Side-chain swaps in an antibody against a bacterial UPF0251 protein

The starting design is an antibody Fv modelled against a mostly helical face of the bacterial UPF0251 protein US54_C0010G0013. All structures and outcomes here come from computation, and none from experiment.

Target sequence: MRPKLRRCLRFKPNVYYFKPQGIPLRQLEEVVILPDELEALKLYEVDGLDQKKAAVKMKISQPTFARILDSAIKKVVLAIIKGKSIRIEEK

Starting design: VH: QVQLVQSGAEVKKPGASVKVSCKASGYTFTDYTIHWVRQAPGQGLEWVGWIIIEEDVTFYAQKFRGRVTMTRDTSISTAYMELSRLRSDDTAVYYCARPPFLLPSPNGGQFPWGRGTLVTVSS VL: QAVLTQPPSVSGAPGQRVTISCTGSSSKSGFGRYIHWYQQLPGTAPKLLIYENSNRPSGVPDRFSGSKSGTSASLAITGLQAEDEADYYCQSNPLLGILQVFGGGTQLTVL

Structure prediction before any mutation:
């Protein structure tokens, strides 16, 4: 039992939804970015921390950070390539 | 051990197609992306594209769009790159690789490259 | 179009220190935040030497080091040895890794 409650998740976004223009939201497949995935994206892609440093900030192992980051990046990349909406899940 | 084993050298005429294979072993094939990179004789490395194995989603460098197709067969852990309408300047060694980006947790971040497949295009 | 510029060649004597630069174009997205370095020995596939600017994979000697500042990155090799004679490439992953860009390569000669 290793609950995610031990992860440090500090980033709070101003906007929780992104979509392709010109297609109603009901007609779009949705990709959901989880809170830990958003934190990982912020630390790695925005703050520019390497995976080791970013993992320390989240109080998790580097291998765990790598899995979260991989999932997050794949979701965003697939949404861009396939024209999906992106919803950011609240804590 | 983690490795990528590529198909053997090919000699092709202009206008033909070539399909290079890349068999993965020692890891869960569907967990990773495979990149294809080529190197013409005496030249540098040139990215061709990638495939997300689990999702079967591809992205190609602009130079190769319309001529390259990347596929995979998960039942035999093998990725493929097919290049059509070959011309002499497609002569190169073609590598498959797992990128350093998106480090896997198992095996301490191994980043294997295949040994390369020489494709020679000549009249 | 993103471009990574490397010197075509560098040289050094055994035991010396050499550096290889990698400079991005002025494009904000072309250089990326992370630079990786590869060593290619004659007749072999490239081998990852440095990832994410400064990290060494297991098995890479600590005499290889990397750094990045702004749109410039550098690979440093200290205690130069004959077996370091190879080609060296930098790489960036712009647009969340959607694009992959290699530098033109640097031929290192050990004198």
């Amino acid at each position: 039992m290793r609950p995610k409650l031990r992860r440090c998740l500090r980033f709070k976004p101003n906007v929780y939804y992104f979509k392709p223009q010109g297609i109603p939201l009901r007609q779009l497949e949705e990709v959901v970015i989880l809170p830990d995935e958003l934190e990982a994206l912020k630390l790695y892609e925005v703050d520019g921390l390497d995976q080791k440093k970013a993992a320390v900030k989240m109080k998790i192992s580097q291998p765990t950070f790598a899995r979260i980051l991989d999932s997050a990046i794949k979701k965003v990349v697939l949404a861009i390539i396939k024209g999906k909406s992106i919803r950011i899940e609240e804590k | 051990q983690v490795q990528l084993v590529q198909s053997g050298a090919e000699v092709k005429k202009p206008g033909a197609s070539v399909k290079v294979s890349c068999k993965a072993s020692g890891y869960t094939f569907t967990d990773y992306t495979i990149h294809w990179v080529r190197q013409a004789p005496g030249q540098g490395l040139e990215w061709v594209g990638w495939i997300i194995i689990e999702e079967d989603v591809t992205f190609y460098a602009q130079k190769f769009r319309g001529r390259v197709t990347m596929t995979r067969d998960t039942s035999i852990s093998t990725a493929y790159m097919e290049l059509s309408r070959l011309r002499s300047d497609d002569t190169a060694v073609y590598y498959c690789a797992r990128p350093p980006f998106l480090l896997p947790s198992p095996n301490g971040g191994q980043f294997p490259w295949g040994r390369g497949t020489l494709v020679t295009v000549s009249s | 179009q993103a471009v990574l510029t490397q010197p075509p060649s560098v040289s050094g004597a055994p035991g010396q220190r050499v550096t290889i630069s990698c400079t991005g174009s002025s494009s904000k997205s072309g250089f990326g935040r992370y630079i990786h370095w590869y060593q290619q020995l004659p007749g072999t596939a490239p081998k990852l030497l440095i990832y994410e600017n400064s990290n060494r994979p297991s098995g890479v000697p600590d005499r290889f080091s990397g750094s990045k500042s702004g749109t410039s990155a550098s690979l440093a090799i200290t205690g130069l040895q004959a077996e370091d004679e190879a080609d060296y490439y930098c790489q960036s992953n712009p647009l969340l890794g959607i694009l992959q860009v290699f530098g033109g390569g640097t031929q290192l000669t050990v004198l």

Residues are numbered sequentially along each chain. In CDR-H2, heavy-chain W50, I52, E55, V57 and F59 cover a hydrophobic patch formed by target V77, L78 and I81. Heavy-chain L102 rests on target I73, and light-chain L96 and I98 reach target V76 and V77. In a more polar region, light-chain R33 and Y34 hydrogen-bond to the target backbone between Y44 and L49, while light-chain E52 bonds to target Y44 and Q51. Each variant is made from, and compared with, the best design so far, called the reference.

Heavy-chain V57→Y comes out behind in the prediction. Valine packs against target L78 and I81, and a tyrosine ring may be too large for that space, though the variant cannot be placed reliably.

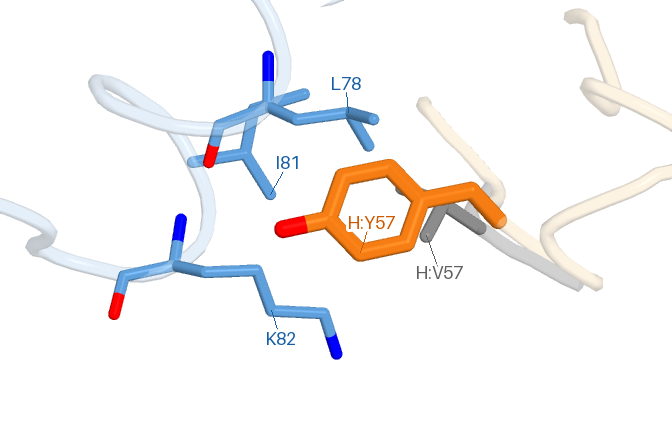
Heavy-chain V57→Y laid onto the reference pose, with the old side chain gray, the new one orange, and target L78, I81 and K82 blue. Each close-up shows one of several predicted models, with close polar atoms joined by dashes; some don't hold up in repeat predictions, and the text doesn't count them.

Heavy-chain E55→V / light-chain E52→N also falls behind. The first glutamate lies against target L78, and the second bonds to target Y44 and Q51. Asparagine may be too short to keep those bonds, but the pose is uncertain and either swap could contribute.

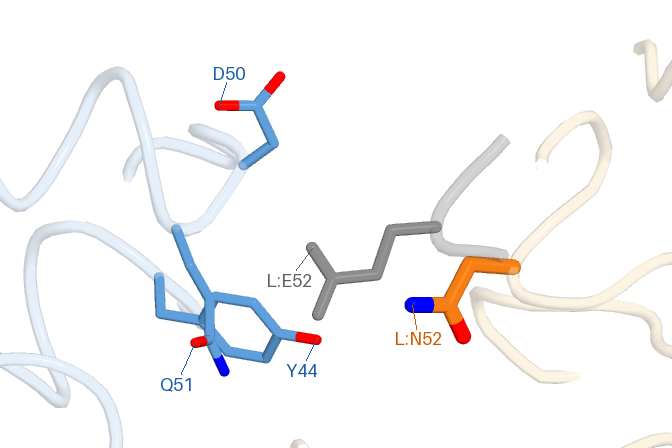
Light-chain E52→N beside target Y44, D50 and Q51.

With light-chain E52→S alone, the prediction puts the variant behind. No dependable pose emerges, but a small, neutral serine probably cannot span the distance to target Y44 and Q51 as glutamate does.

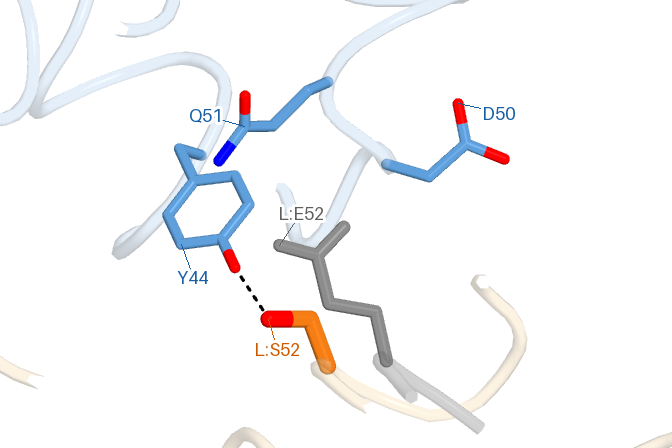
Light-chain E52→S beside target Y44, D50 and Q51.

Light-chain Y34→H comes out far ahead in the prediction and becomes the reference. Tyrosine bonds to the backbone of target Y44, G48 and L49. Histidine keeps only the Y44 bond but still packs against Y44 and G48, and light-chain R33 gains a bond to the backbone of target V46. The smaller ring may let the loop settle more comfortably, which suggests that fit can outweigh extra hydrogen bonds.

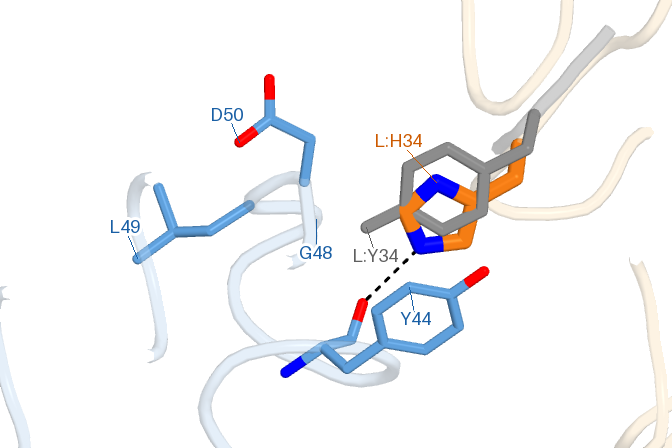
Light-chain Y34→H with target Y44, G48, L49 and D50.

Heavy-chain E55→I / V57→Y lands far behind this new reference. Both original residues touch target L78, and the valine also meets I81 and K82. Crowding by tyrosine is again plausible, although there is no trustworthy pose to confirm it.

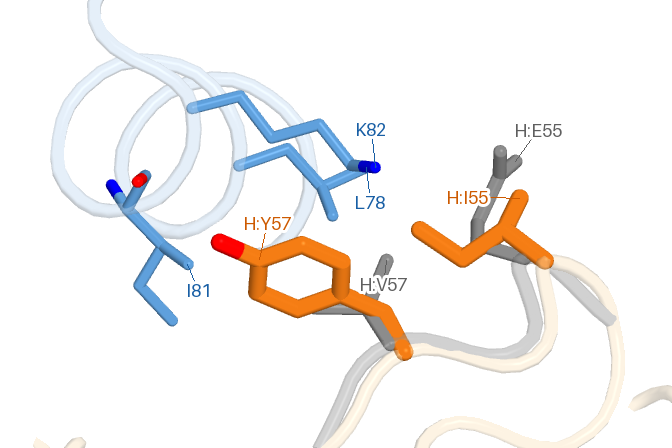
Heavy-chain E55→I / V57→Y laid onto the reference pose, with target L78, I81 and K82.

Heavy-chain S105→F / light-chain I98→D is predicted far behind, with its placement unresolved. The serine only grazes target Q51, whereas the isoleucine sits on target V77 and I80. Burying a charge on that nonpolar surface is likely costly, though the bulky phenylalanine may also interfere.

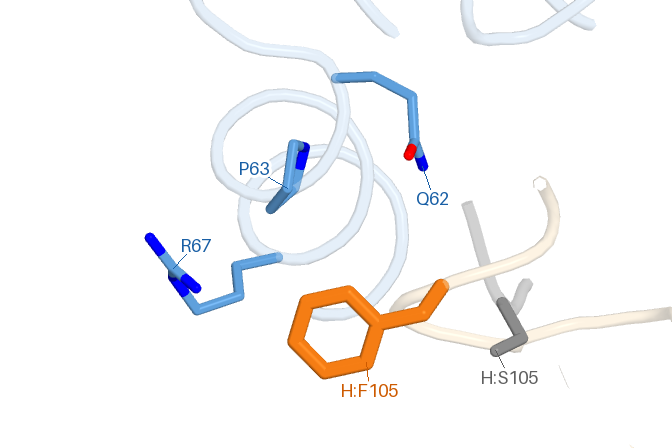
Heavy-chain S105→F with target Q62, P63 and R67.

Heavy-chain V57→R / light-chain N53→T likewise comes out far behind. The asparagine has no lasting target contact, so suspicion falls on the long, charged arginine replacing valine against target L78, I81 and K82. Without a settled pose, this remains an inference.

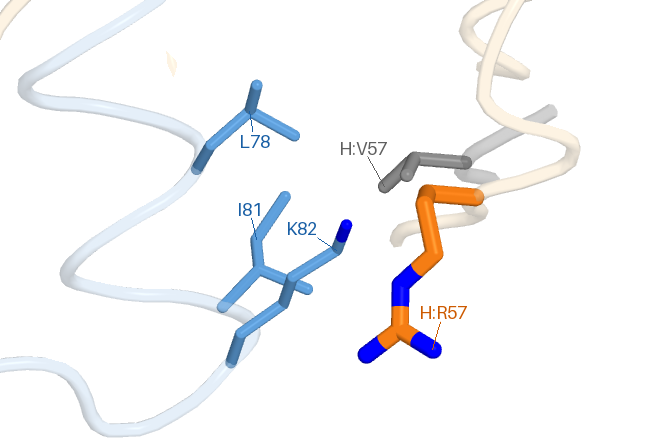
Heavy-chain V57→R with target L78, I81 and K82.

Heavy-chain L103→H / P106→T finishes about level, and the reference stays. Leucine's packing against target D70 dwindles to a light touch with histidine, while neither residue at 106 holds a steady contact. Heavy-chain L102 picks up target V77, perhaps offsetting the loss.

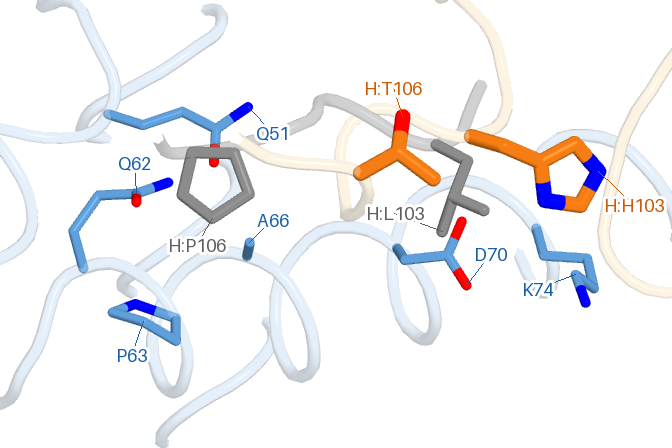
Heavy-chain L103→H / P106→T with target Q51, Q62, P63, A66, D70 and K74.

The prediction places light-chain N55→S / L96→D far behind. The asparagine merely brushes target D50, but the leucine lies against target E45 and V76. Aspartate there would give up hydrophobic contact and bring like charges together, a plausible cause that the uncertain model cannot verify.

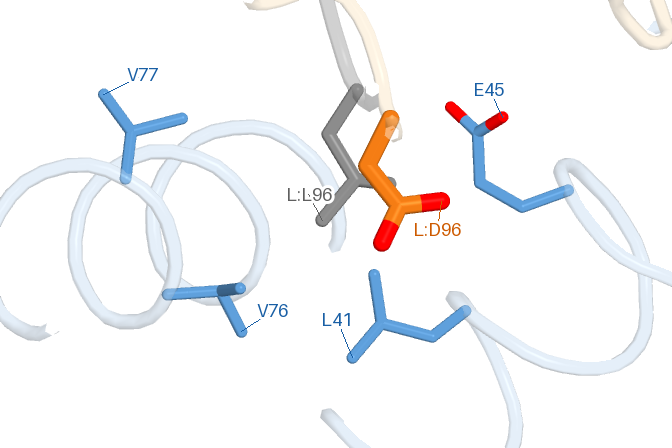
Light-chain L96→D with target L41, E45, V76 and V77.

On its own, heavy-chain E55→V comes out behind. Valine still touches target L78, and heavy-chain F101 and L102 even gain packing against target I73 and D70, so the contacts do not explain the result. Glutamate's charge may suit the nearby target K82.

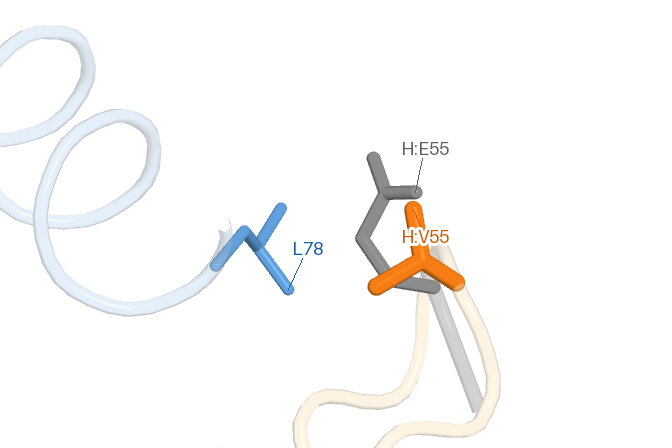
Heavy-chain E55→V beside target L78.

Light-chain E52→Q drops far behind in the prediction and yields no reliable pose. Glutamine has much the same reach as the glutamate that bonds to target Y44 and Q51, but it is neutral and trades an acceptor oxygen for a donor group. Taken with serine and asparagine, this suggests that the carboxylate itself matters, beyond length.

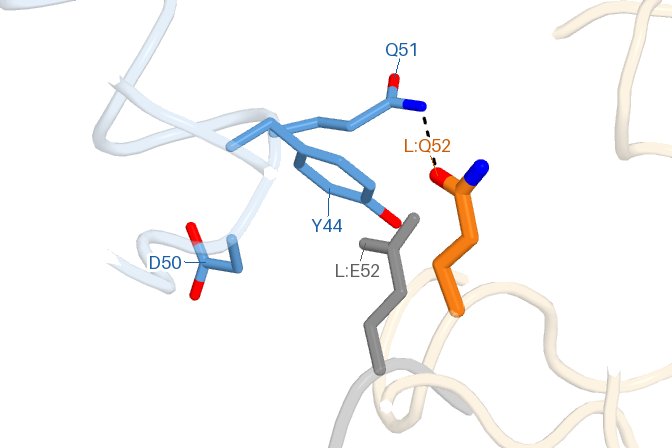
Light-chain E52→Q beside target Y44, D50 and Q51.

Heavy-chain D31→N / V57→I comes out roughly even and is not kept. Position 31 loses its backbone hydrogen bond to target K74, while isoleucine preserves valine's packing against target L78, I81 and K82. Position 57 appears to accept a similar branched aliphatic residue more readily than tyrosine or arginine.

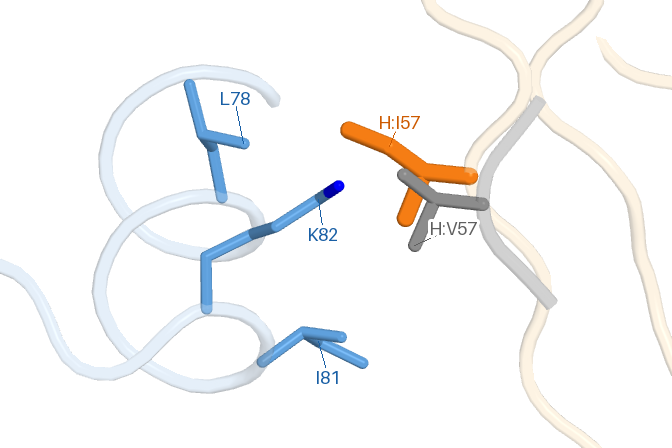
Heavy-chain V57→I with target L78, I81 and K82.

Heavy-chain P104→F / light-chain H34→Y ends up behind. Position 104 shifts its contact from target Q51 to D70, and tyrosine regains its bond to the backbone of target L49. Heavy-chain E54 gains a salt bridge to target K74, but light-chain E52 loses its packing against Q51. The result agrees with the earlier preference for histidine, although the phenylalanine's share is unknown.

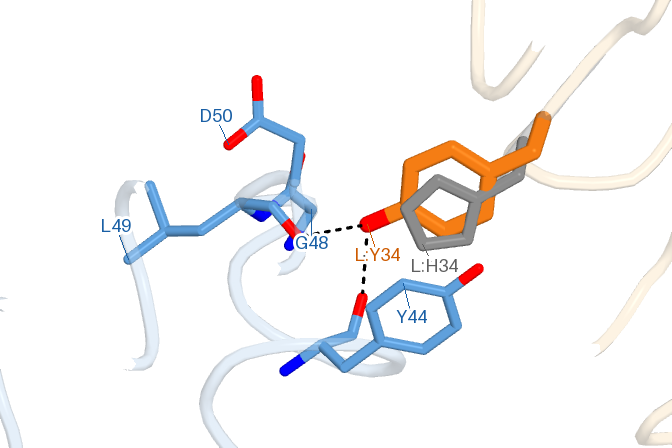
Light-chain H34→Y with target Y44, G48, L49 and D50.

Heavy-chain P106→M / light-chain R33→P comes out ahead in the prediction, and both swaps enter the reference. Methionine lightly touches target Q51, Q62 and A66, where proline had no steady partner. At light-chain 33, arginine's bond to the target V46 backbone and its contact with G48 give way to proline packing against E45. Added reach in CDR-H3 or a stiffer CDR-L1 could be responsible, but neither swap is tested alone.

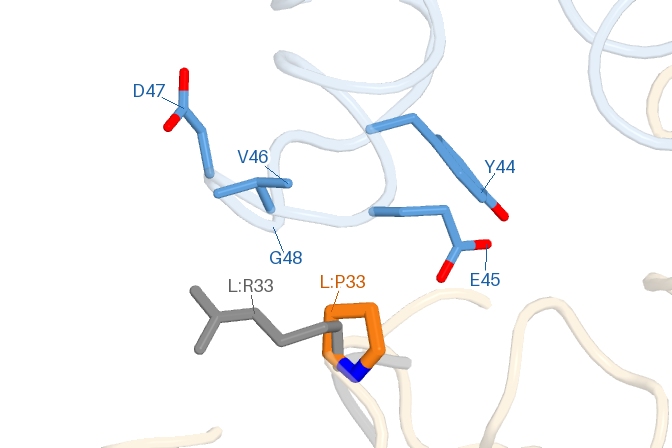
Light-chain R33→P with target Y44, E45, V46, D47 and G48.

Heavy-chain F59→Y / light-chain H34→D trails far behind. Phenylalanine rests on target I81, and histidine on target Y44 and G48. The variant's pose is unclear, but aspartate removes a ring and may be repelled by target D50, while tyrosine's hydroxyl may sit poorly by the hydrophobic patch.

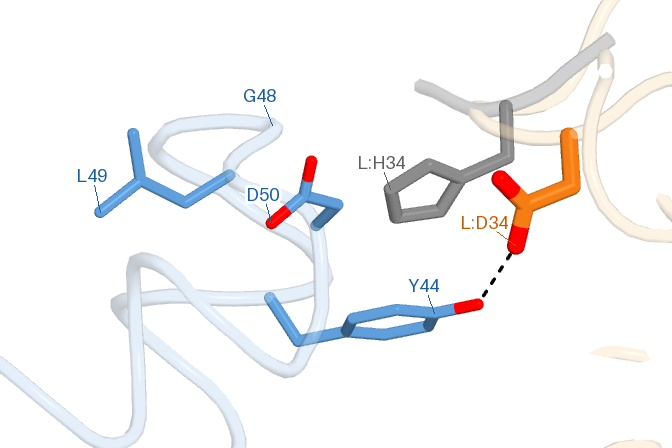
Light-chain H34→D with target Y44, G48, L49 and D50.

Heavy-chain E54→D / P100→K moves ahead in the prediction and is kept. Aspartate holds the salt bridge to target K74 with a shorter side chain. Lysine packs against target D70, which proline did not engage, and heavy-chain E55 gains a salt bridge to target K82. Better charge matching is a reasonable explanation, though the credit belongs to the pair.

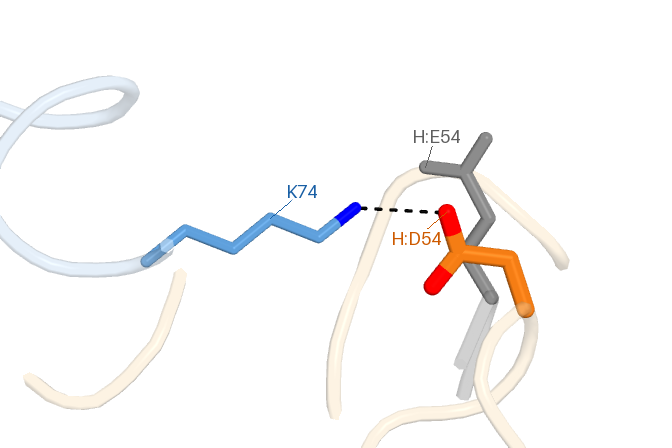
Heavy-chain E54→D beside target K74.

This last reference is the best design overall and comes out far ahead of the start, with a confidently predicted interface. It carries heavy-chain E54→D / P100→K / P106→M and light-chain R33→P / Y34→H.

Final design: VH: QVQLVQSGAEVKKPGASVKVSCKASGYTFTDYTIHWVRQAPGQGLEWVGWIIIDEDVTFYAQKFRGRVTMTRDTSISTAYMELSRLRSDDTAVYYCARPKFLLPSMNGGQFPWGRGTLVTVSS VL: QAVLTQPPSVSGAPGQRVTISCTGSSSKSGFGPHIHWYQQLPGTAPKLLIYENSNRPSGVPDRFSGSKSGTSASLAITGLQAEDEADYYCQSNPLLGILQVFGGGTQLTVL

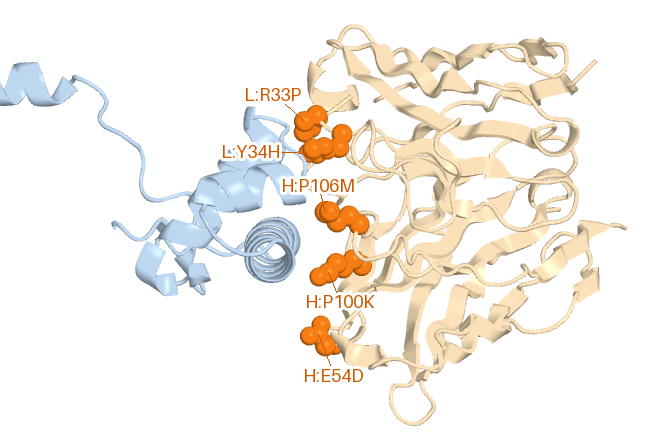
The whole final complex, with the target pale blue, the binder pale orange and the side chains that differ from the start as orange spheres.

Against this target, the predictions favor nonpolar cover for the helix surface from I73 to I81. Heavy-chain W50, F59 and F101 supply aromatic rings, while heavy-chain V57 and L102 and light-chain L96 and I98 supply branched aliphatic side chains. Around that patch they favor complementary charges: heavy-chain D54 and E55 opposite target K74 and K82, and heavy-chain K100 by target D70.

Near target Y44 and Q51, the clearest preferences are for histidine at light-chain 34 and glutamate at light-chain 52. Light-chain P33 against target E45 and heavy-chain M106 against target K52 and Q62 are favored as a pair. The predictions argue against tyrosine at heavy-chain 57 and against removing the acid at heavy-chain 55 or light-chain 52. Less directly, through paired swaps, they also discourage arginine at heavy-chain 57 and aspartate at light-chain 34, 96 or 98.